# A minibinder against a Hyphomicrobiales ferredoxin subunit

The target was the ferredoxin subunit of nitrite reductase and ring-hydroxylating dioxygenase, from Hyphomicrobiales.

Target sequence: MRTMTVNWIGLCRLDDLPGDGMYAYEVGSKKLAVYLLDGKVYATDNVCTHAFALLTDGWLEDGLVECPLHGAQFDVTTGAVVRGPADCAVPVFETRIRDGLIEVRIDD

Starting minibinder: MKEELVKFEDDGEDYIARITLIELPGGMASLQLRLFRPDEDGEPDEDNLVVSATMKTPEGKLENAVNAIFYALLNVISEESADELRDEMYRFIQ

Predicted starting complex, target first:
Amino acid sequence: MRTMTVNWIGLCRLDDLPGDGMYAYEVGSKKLAVYLLDGKVYATDNVCTHAFALLTDGWLEDGLVECPLHGAQFDVTTGAVVRGPADCAVPVFETRIRDGLIEVRIDD
Amino acid sequence: MKEELVKFEDDGEDYIARITLIELPGGMASLQLRLFRPDEDGEPDEDNLVVSATMKTPEGKLENAVNAIFYALLNVISEESADELRDEMYRFIQ
């Protein structure tokens, strides 16, 4: 059996985050953007699908993350493009909070 | 910007942690830890980043940011080594 069949990776405790916002993680080759919004956690790829830029270097408003390079906007809950120039969604990852720990599901 | 390198061994493997603190406007700060394998010269291997966590937080909450980064380290190194890095980060942010 592969040891990588465990799909949930612990990131941090919810209580250790300073509030709503964006947080950047990189685990292995995965660059993750993690969003805390009104007590709910979401996660996407942190690389803008239009060009190489990190979404966590941009800004987040009303559940929309704006890429800092050319202003593409994505819905953080679905990854959908809301405003170009990006024309494809950013990958999203399943998240959960278990015993106060934020976990993200990374599929290989 | 304030930065520190911490070299250590975990389970027979060598690592280098780069801890970076950036002061931001509005009493905010960015605390980052990047964990690398060393290159042939004993420096951080930019092509071999094992884990990275970055926390933007109010300056008064930097200890919380250290604890959040600690949990990310547990994905890749032992709890003993992660605890030592947590202590280093606590000293670093003082």

All structures and binding effects described here were predicted by computation, and none was measured.

## Binder strand 4 and helix 1

The first mutant put lysine in place of Val51, on binder strand 4. The starting design could not be placed reliably on the target, so the valine had no assignable contacts. The mutant was predicted to bind worse and was dropped. It too lacked a dependable pose, which left the result unexplained.

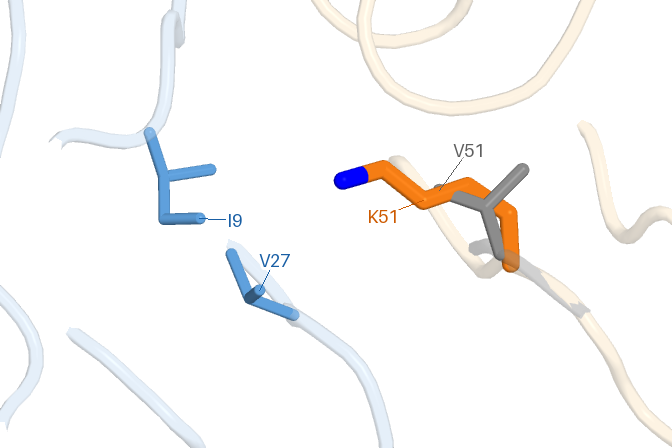
Lysine (orange) in place of binder Val51 (gray), with target Ile9 and Val27 (blue) and the old binder laid onto the new pose. These views use one predicted model apiece and draw its polar contacts as dashes; the text follows the consensus of the predictions, so the two can differ.

Aspartate in place of Tyr71 altered helix 1, where the starting contacts were equally undefined. Predicted to bind far better, this mutant became the working design. Asp71 lay against target Cys12 and Arg13 and hydrogen-bonded to the Arg13 backbone. A short hydrogen-bond acceptor may have anchored the helix well enough to offset the like charge of target Asp16 nearby.

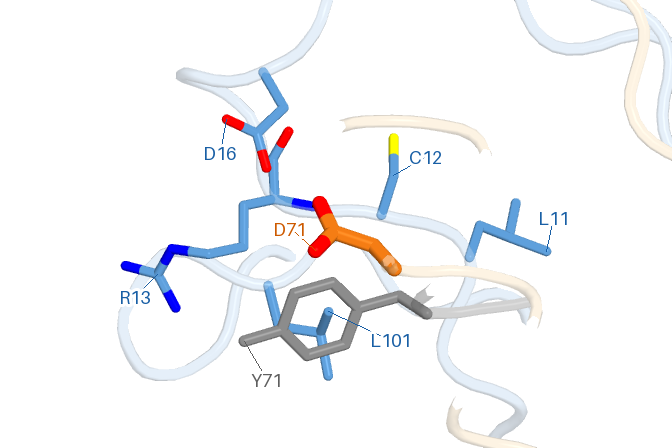
Aspartate in place of binder Tyr71, with target Cys12, Arg13 and Asp16.

A helical turn away, glutamate was tried in place of Asn75, which hydrogen-bonded to the backbone of target Gly10. Predicted binding was far worse, and asparagine stayed. No reliable pose remained. Unlike an amide, a carboxylate cannot donate a hydrogen bond, and this or the added length and charge may have spoiled the fit.

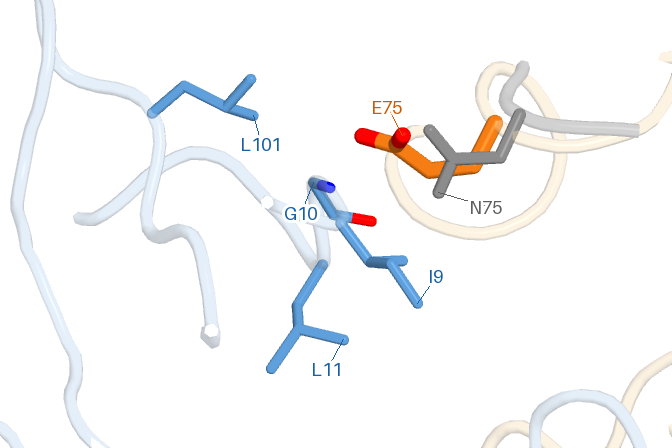
Glutamate in place of binder Asn75, laid onto the earlier pose, with target Ile9, Gly10 and Leu11.

The next mutant had asparagine in place of Val51, which only grazed target Glu26 and Val27. It was predicted to bind worse than the working design. Asparagine made the same glancing contacts, so they offered little explanation, although the lysine result also hinted that polar groups were unwelcome here.

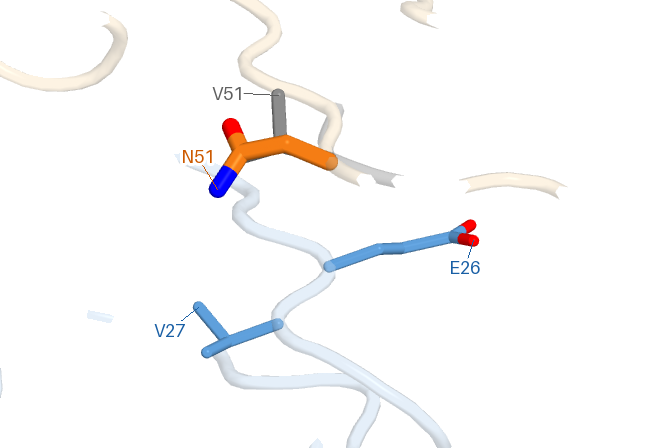
Asparagine in place of binder Val51, with target Glu26 and Val27.

Phenylalanines in place of Ser52 and Thr54 came together with serine in place of Asp71. Ser52 and Thr54 had made backbone-to-backbone hydrogen bonds with target Glu26 and Ala24, respectively, while Asp71 met target Cys12 and Arg13. The combination was predicted to bind far worse and was discarded. It had no well-defined position on the target. Bulky rings may have disturbed the strand pairing, but their effect could not be separated from the loss of aspartate.

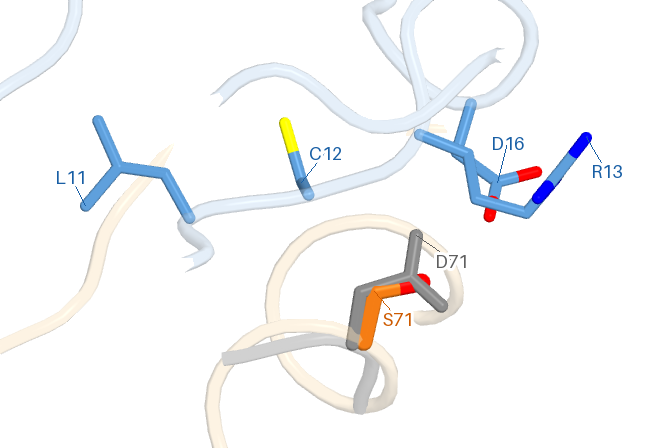
Serine in place of binder Asp71, laid onto the earlier pose, with target Cys12, Arg13 and Asp16.

Isoleucine in place of Val51 revisited the light contact with target Glu26 and Val27. This mutant was predicted to bind better and was carried forward. Ile51 now packed against Val27. Isoleucine keeps valine's strand-friendly branching and adds a carbon, which probably let it reach a nonpolar neighbor that lysine and asparagine suited poorly.

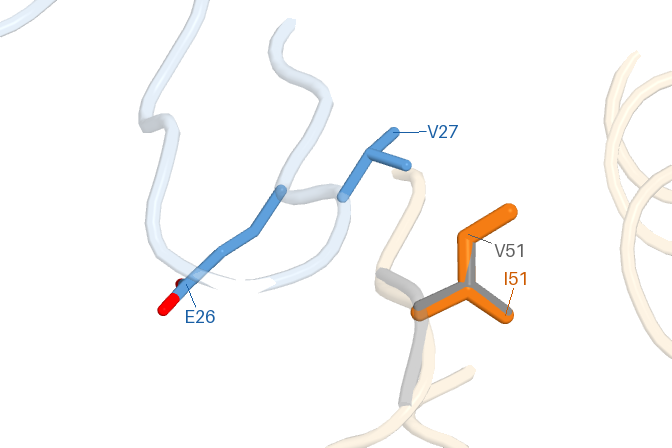
Isoleucine in place of binder Val51, with target Glu26 and Val27.

On helix 1, leucine in place of Ala65 was paired with serine in place of Ala72. Ala65 had brushed target Asp16 and Pro18; Ala72 had touched target Tyr25 and shared a backbone hydrogen bond with target Leu11. The pair was predicted to bind worse, so both alanines stayed. Leu65 rested on Pro18, and Ser72 kept the backbone bond but packed against Leu11 instead of Tyr25. Elsewhere, hydrogen bonds appeared, but binder Asn64 and Ala68 lost their packing on Pro18 and Asp16. Either larger side chain might have shifted the helix.

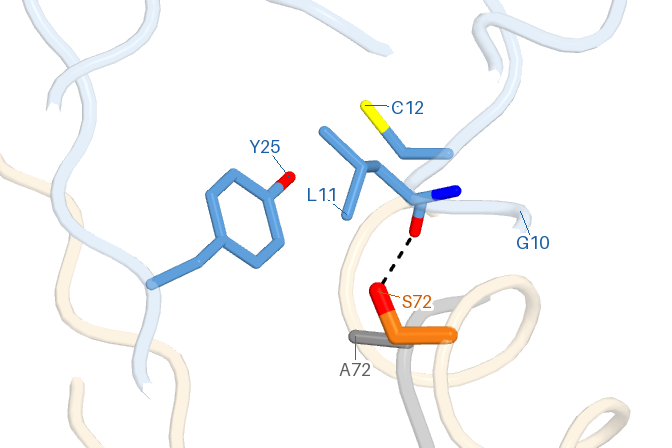
Serine in place of binder Ala72, with target Leu11 and Tyr25.

## Binder strand 3 and helix 2

Tyrosine in place of Phe36 on strand 3 was combined with glutamate in place of Asp83 and leucine in place of Met89 on helix 2. None of the old residues touched the target consistently. The mutant was predicted to bind better, and all three replacements entered the working design. The new residues made no lasting contact either. However, binder Val50 gained a backbone hydrogen bond with target Gly28 and binder Ser52 a further bond to the target Glu26 backbone, while binder Ala72 left target Tyr25. The benefit was presumably indirect and could not be assigned to any one replacement.

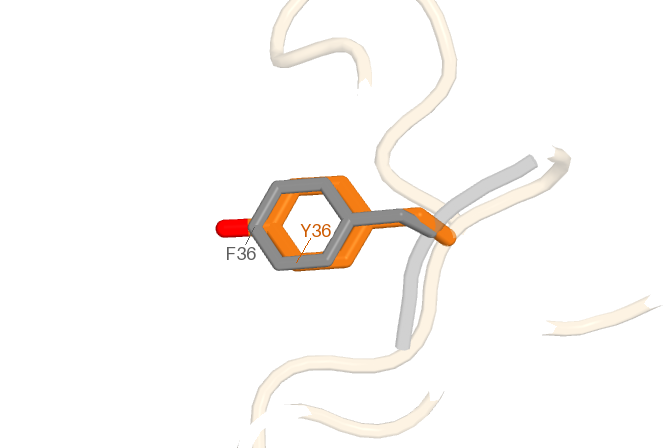
Tyrosine in place of binder Phe36, with no target residue close enough to draw.

Asparagine was then put in place of Arg34, a strand 3 residue salt-bridged to target Glu26. The prediction was for worse binding, and arginine was retained. Asn34 had no steady partner, and the hydrogen bonds just gained by binder Val50 and Ser52 disappeared, although some packing returned. The long, positive side chain probably helped hold the strands together.

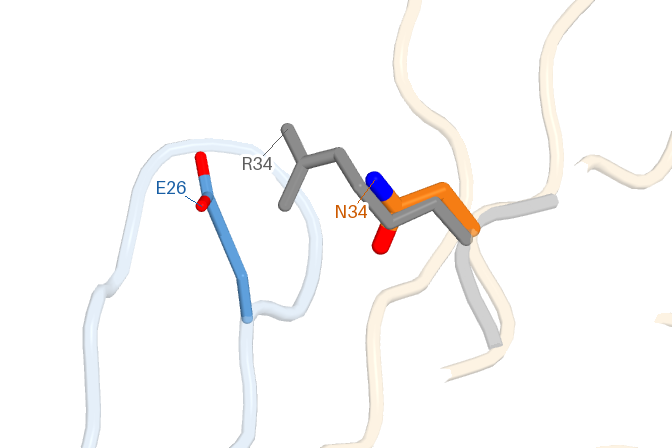
Asparagine in place of binder Arg34, with target Glu26.

## Around target Asp16, Pro18 and the neighboring strand

One mutant combined leucine in place of Val50, aspartate in place of Asn67 and isoleucine in place of Ala68. Val50 had bonded through its backbone to target Gly28, and the other two had rested against target Asp16. It was predicted to bind far worse and was set aside. No trustworthy pose emerged. Charge repulsion or crowding at Asp16 was a plausible cause, though no replacement was tested alone.

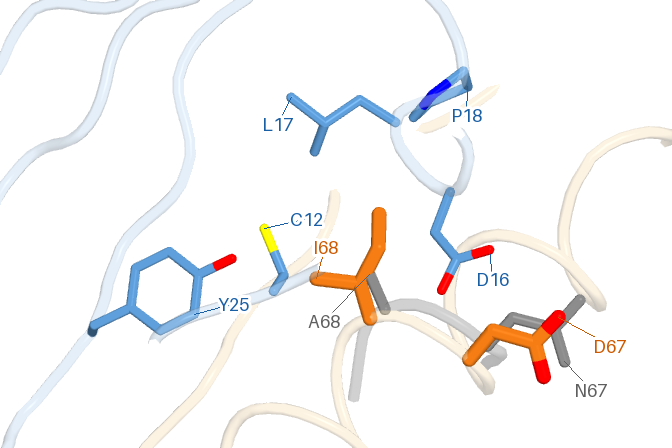
Isoleucine in place of binder Ala68 and aspartate in place of Asn67, with target Cys12, Asp16, Pro18 and Tyr25.

Another carried glutamine in place of Leu49, serine in place of Met55 and phenylalanine in place of Asn64. Leu49, in a loop, had contacted target Glu26; Met55, target Tyr23 and Tyr25; and Asn64, target Pro18. Modelled binding was far worse, leaving the working design unchanged. The mutant could not be positioned with confidence. Removing methionine from the aromatic rings may have cost nonpolar packing, but the other replacements could equally have contributed.

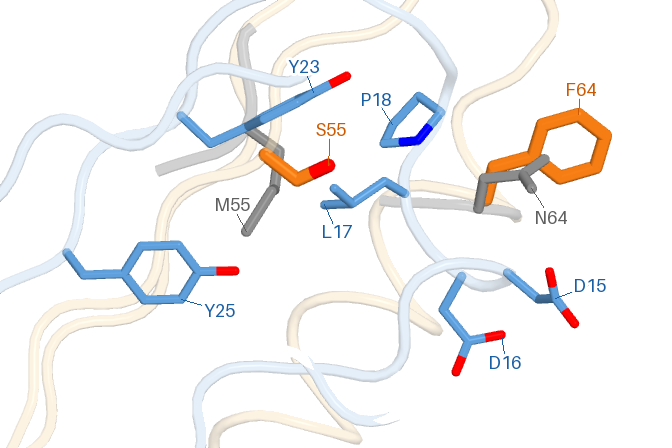
Phenylalanine in place of binder Asn64 and serine in place of Met55, laid onto the earlier pose, with target Pro18, Tyr23 and Tyr25.

Aspartate in place of Asn64 accompanied tyrosine in place of Asp71. The old residues had touched target Pro18 and the target Cys12–Arg13 segment, respectively. This pair was predicted to bind far worse and was not kept. Asp64 lay against target Asp16, bringing like charges together. Tyr71 packed against target Cys12, Arg13 and Leu101 but lacked the hydrogen bond to Arg13. That agreed with the earlier preference for aspartate at position 71, although Asp64 may have shared responsibility.

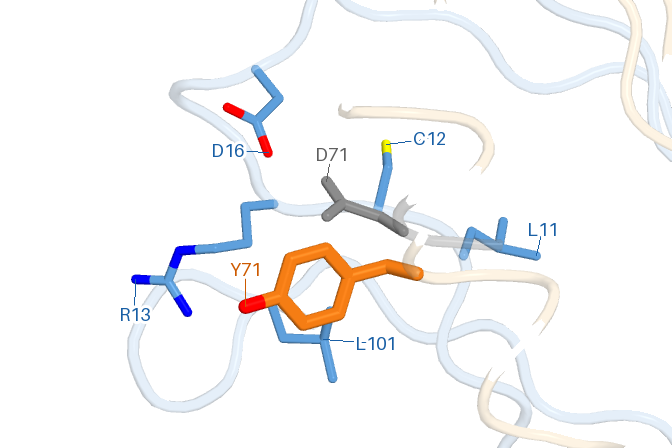
Tyrosine in place of binder Asp71, with target Cys12, Arg13 and Leu101.

## The binder's sheet and its surroundings

Methionine went in place of Ser52, which hydrogen-bonded to the backbone of target Glu26. The mutant was predicted to bind worse, so serine remained. Met52 kept the backbone-to-backbone bond and packed along target Ala24, Tyr25 and Glu26, but serine's additional bond was lost, as was the one from binder Val50 to target Gly28. A small hydroxyl apparently served better than extra contact surface.

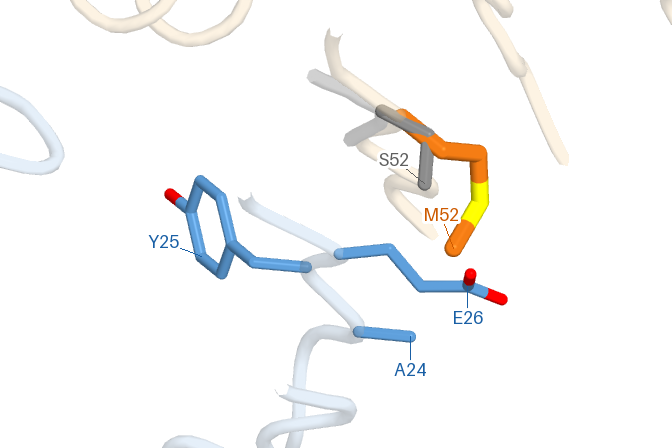
Methionine in place of binder Ser52, with target Ala24, Tyr25 and Glu26.

Farther along strand 4, serine was tried in place of Lys56, which hydrogen-bonded to the backbone of target Thr56. Worse binding was predicted, and lysine stayed. Ser56 merely skimmed target Met22 and Tyr23, and was probably too short to reach the lysine's partner.

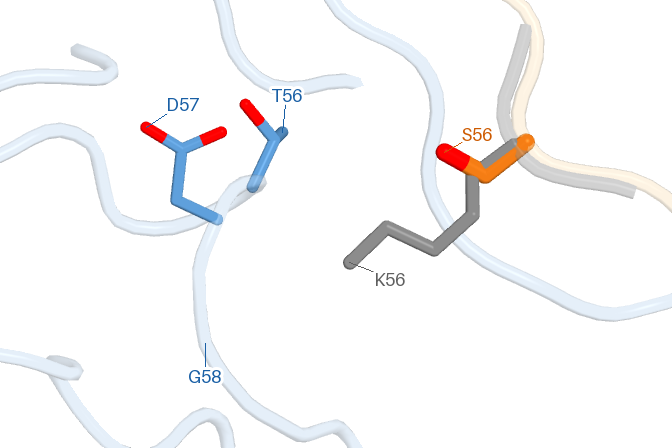
Serine in place of binder Lys56, with target Thr56, Asp57 and Gly58.

Asparagine in place of Arg34 recurred, now with alanine in place of Ser52 and serine in place of Met55. The first two positions had engaged target Glu26, and the third target Tyr23 and Tyr25. This mutant was predicted to bind far worse and was dropped. Its placement became uncertain. Since Asn34 alone had been less damaging, losing the hydroxyl at position 52, the methionine or both likely added to the cost.

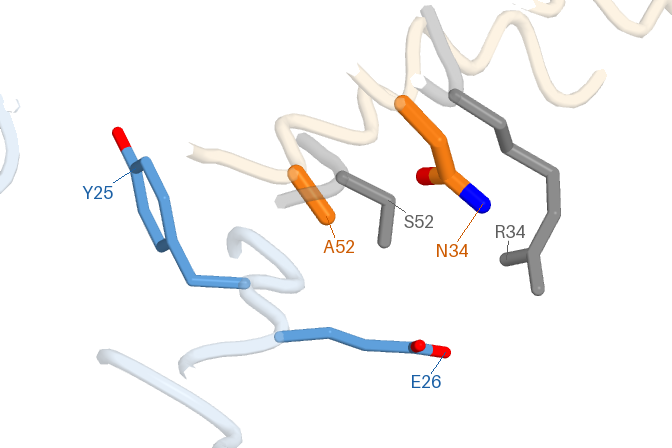
Alanine in place of binder Ser52 and asparagine in place of Arg34, with target Tyr25 and Glu26.

Serine in place of Gln32 on strand 3 came with alanine in place of Phe92 on helix 2. Neither old residue had a persistent target contact. The mutant was predicted to bind better and became the working design. The smaller residues also lacked steady contacts, so the interface did not explain the gain.

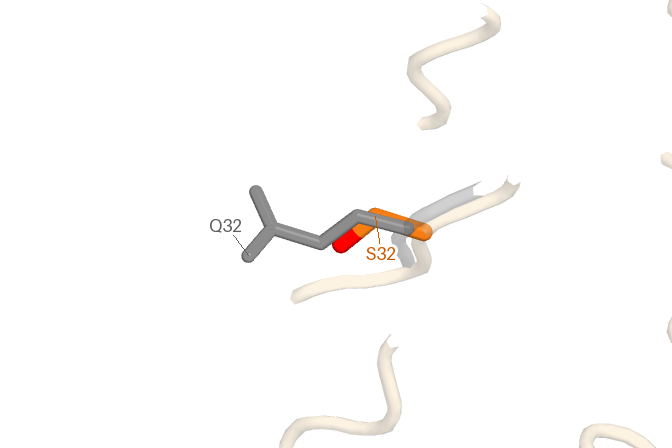
Serine in place of binder Gln32, with no target residue close enough to draw.

## The interface as a whole

The best design overall carried Ser32, Tyr36, Ile51, Asp71, Glu83, Leu89 and Ala92. It was predicted to bind far better than the starting design, with a confidently modelled interface.

Final minibinder: MKEELVKFEDDGEDYIARITLIELPGGMASLSLRLYRPDEDGEPDEDNLVISATMKTPEGKLENAVNAIFDALLNVISEESAEELRDELYRAIQ

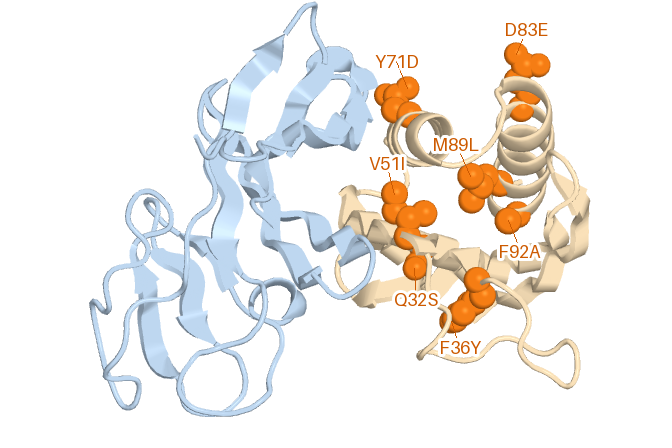
The final complex, with the target pale blue, the binder pale orange and side chains that differ from the start as orange spheres.

The predictions favored a binder that paired the backbone of its Val50, Ser52 and Thr54 with target Gly28, Glu26 and Ala24. Along this strand they preferred a branched nonpolar residue at 51 against target Val27 and a small hydroxyl at 52, supported by arginine at 34 opposite target Glu26. Methionine at 55 covered target Tyr23 and Tyr25, though it was never varied alone. Lysine outperformed serine at 56, even though its hydrogen bond was not among the final contacts.

On helix 1, they favored aspartate at 71 and asparagine at 75, short polar side chains that bonded to the backbone of target Arg13 and Gly10. They disfavored polar residues at 51, glutamate at 75 and the exchange of hydrogen bonds for bulk. More tentatively, from combined replacements only, they argued against enlarging the alanines at 65, 68 and 72 or placing acids at 64 and 67, beside target Asp16.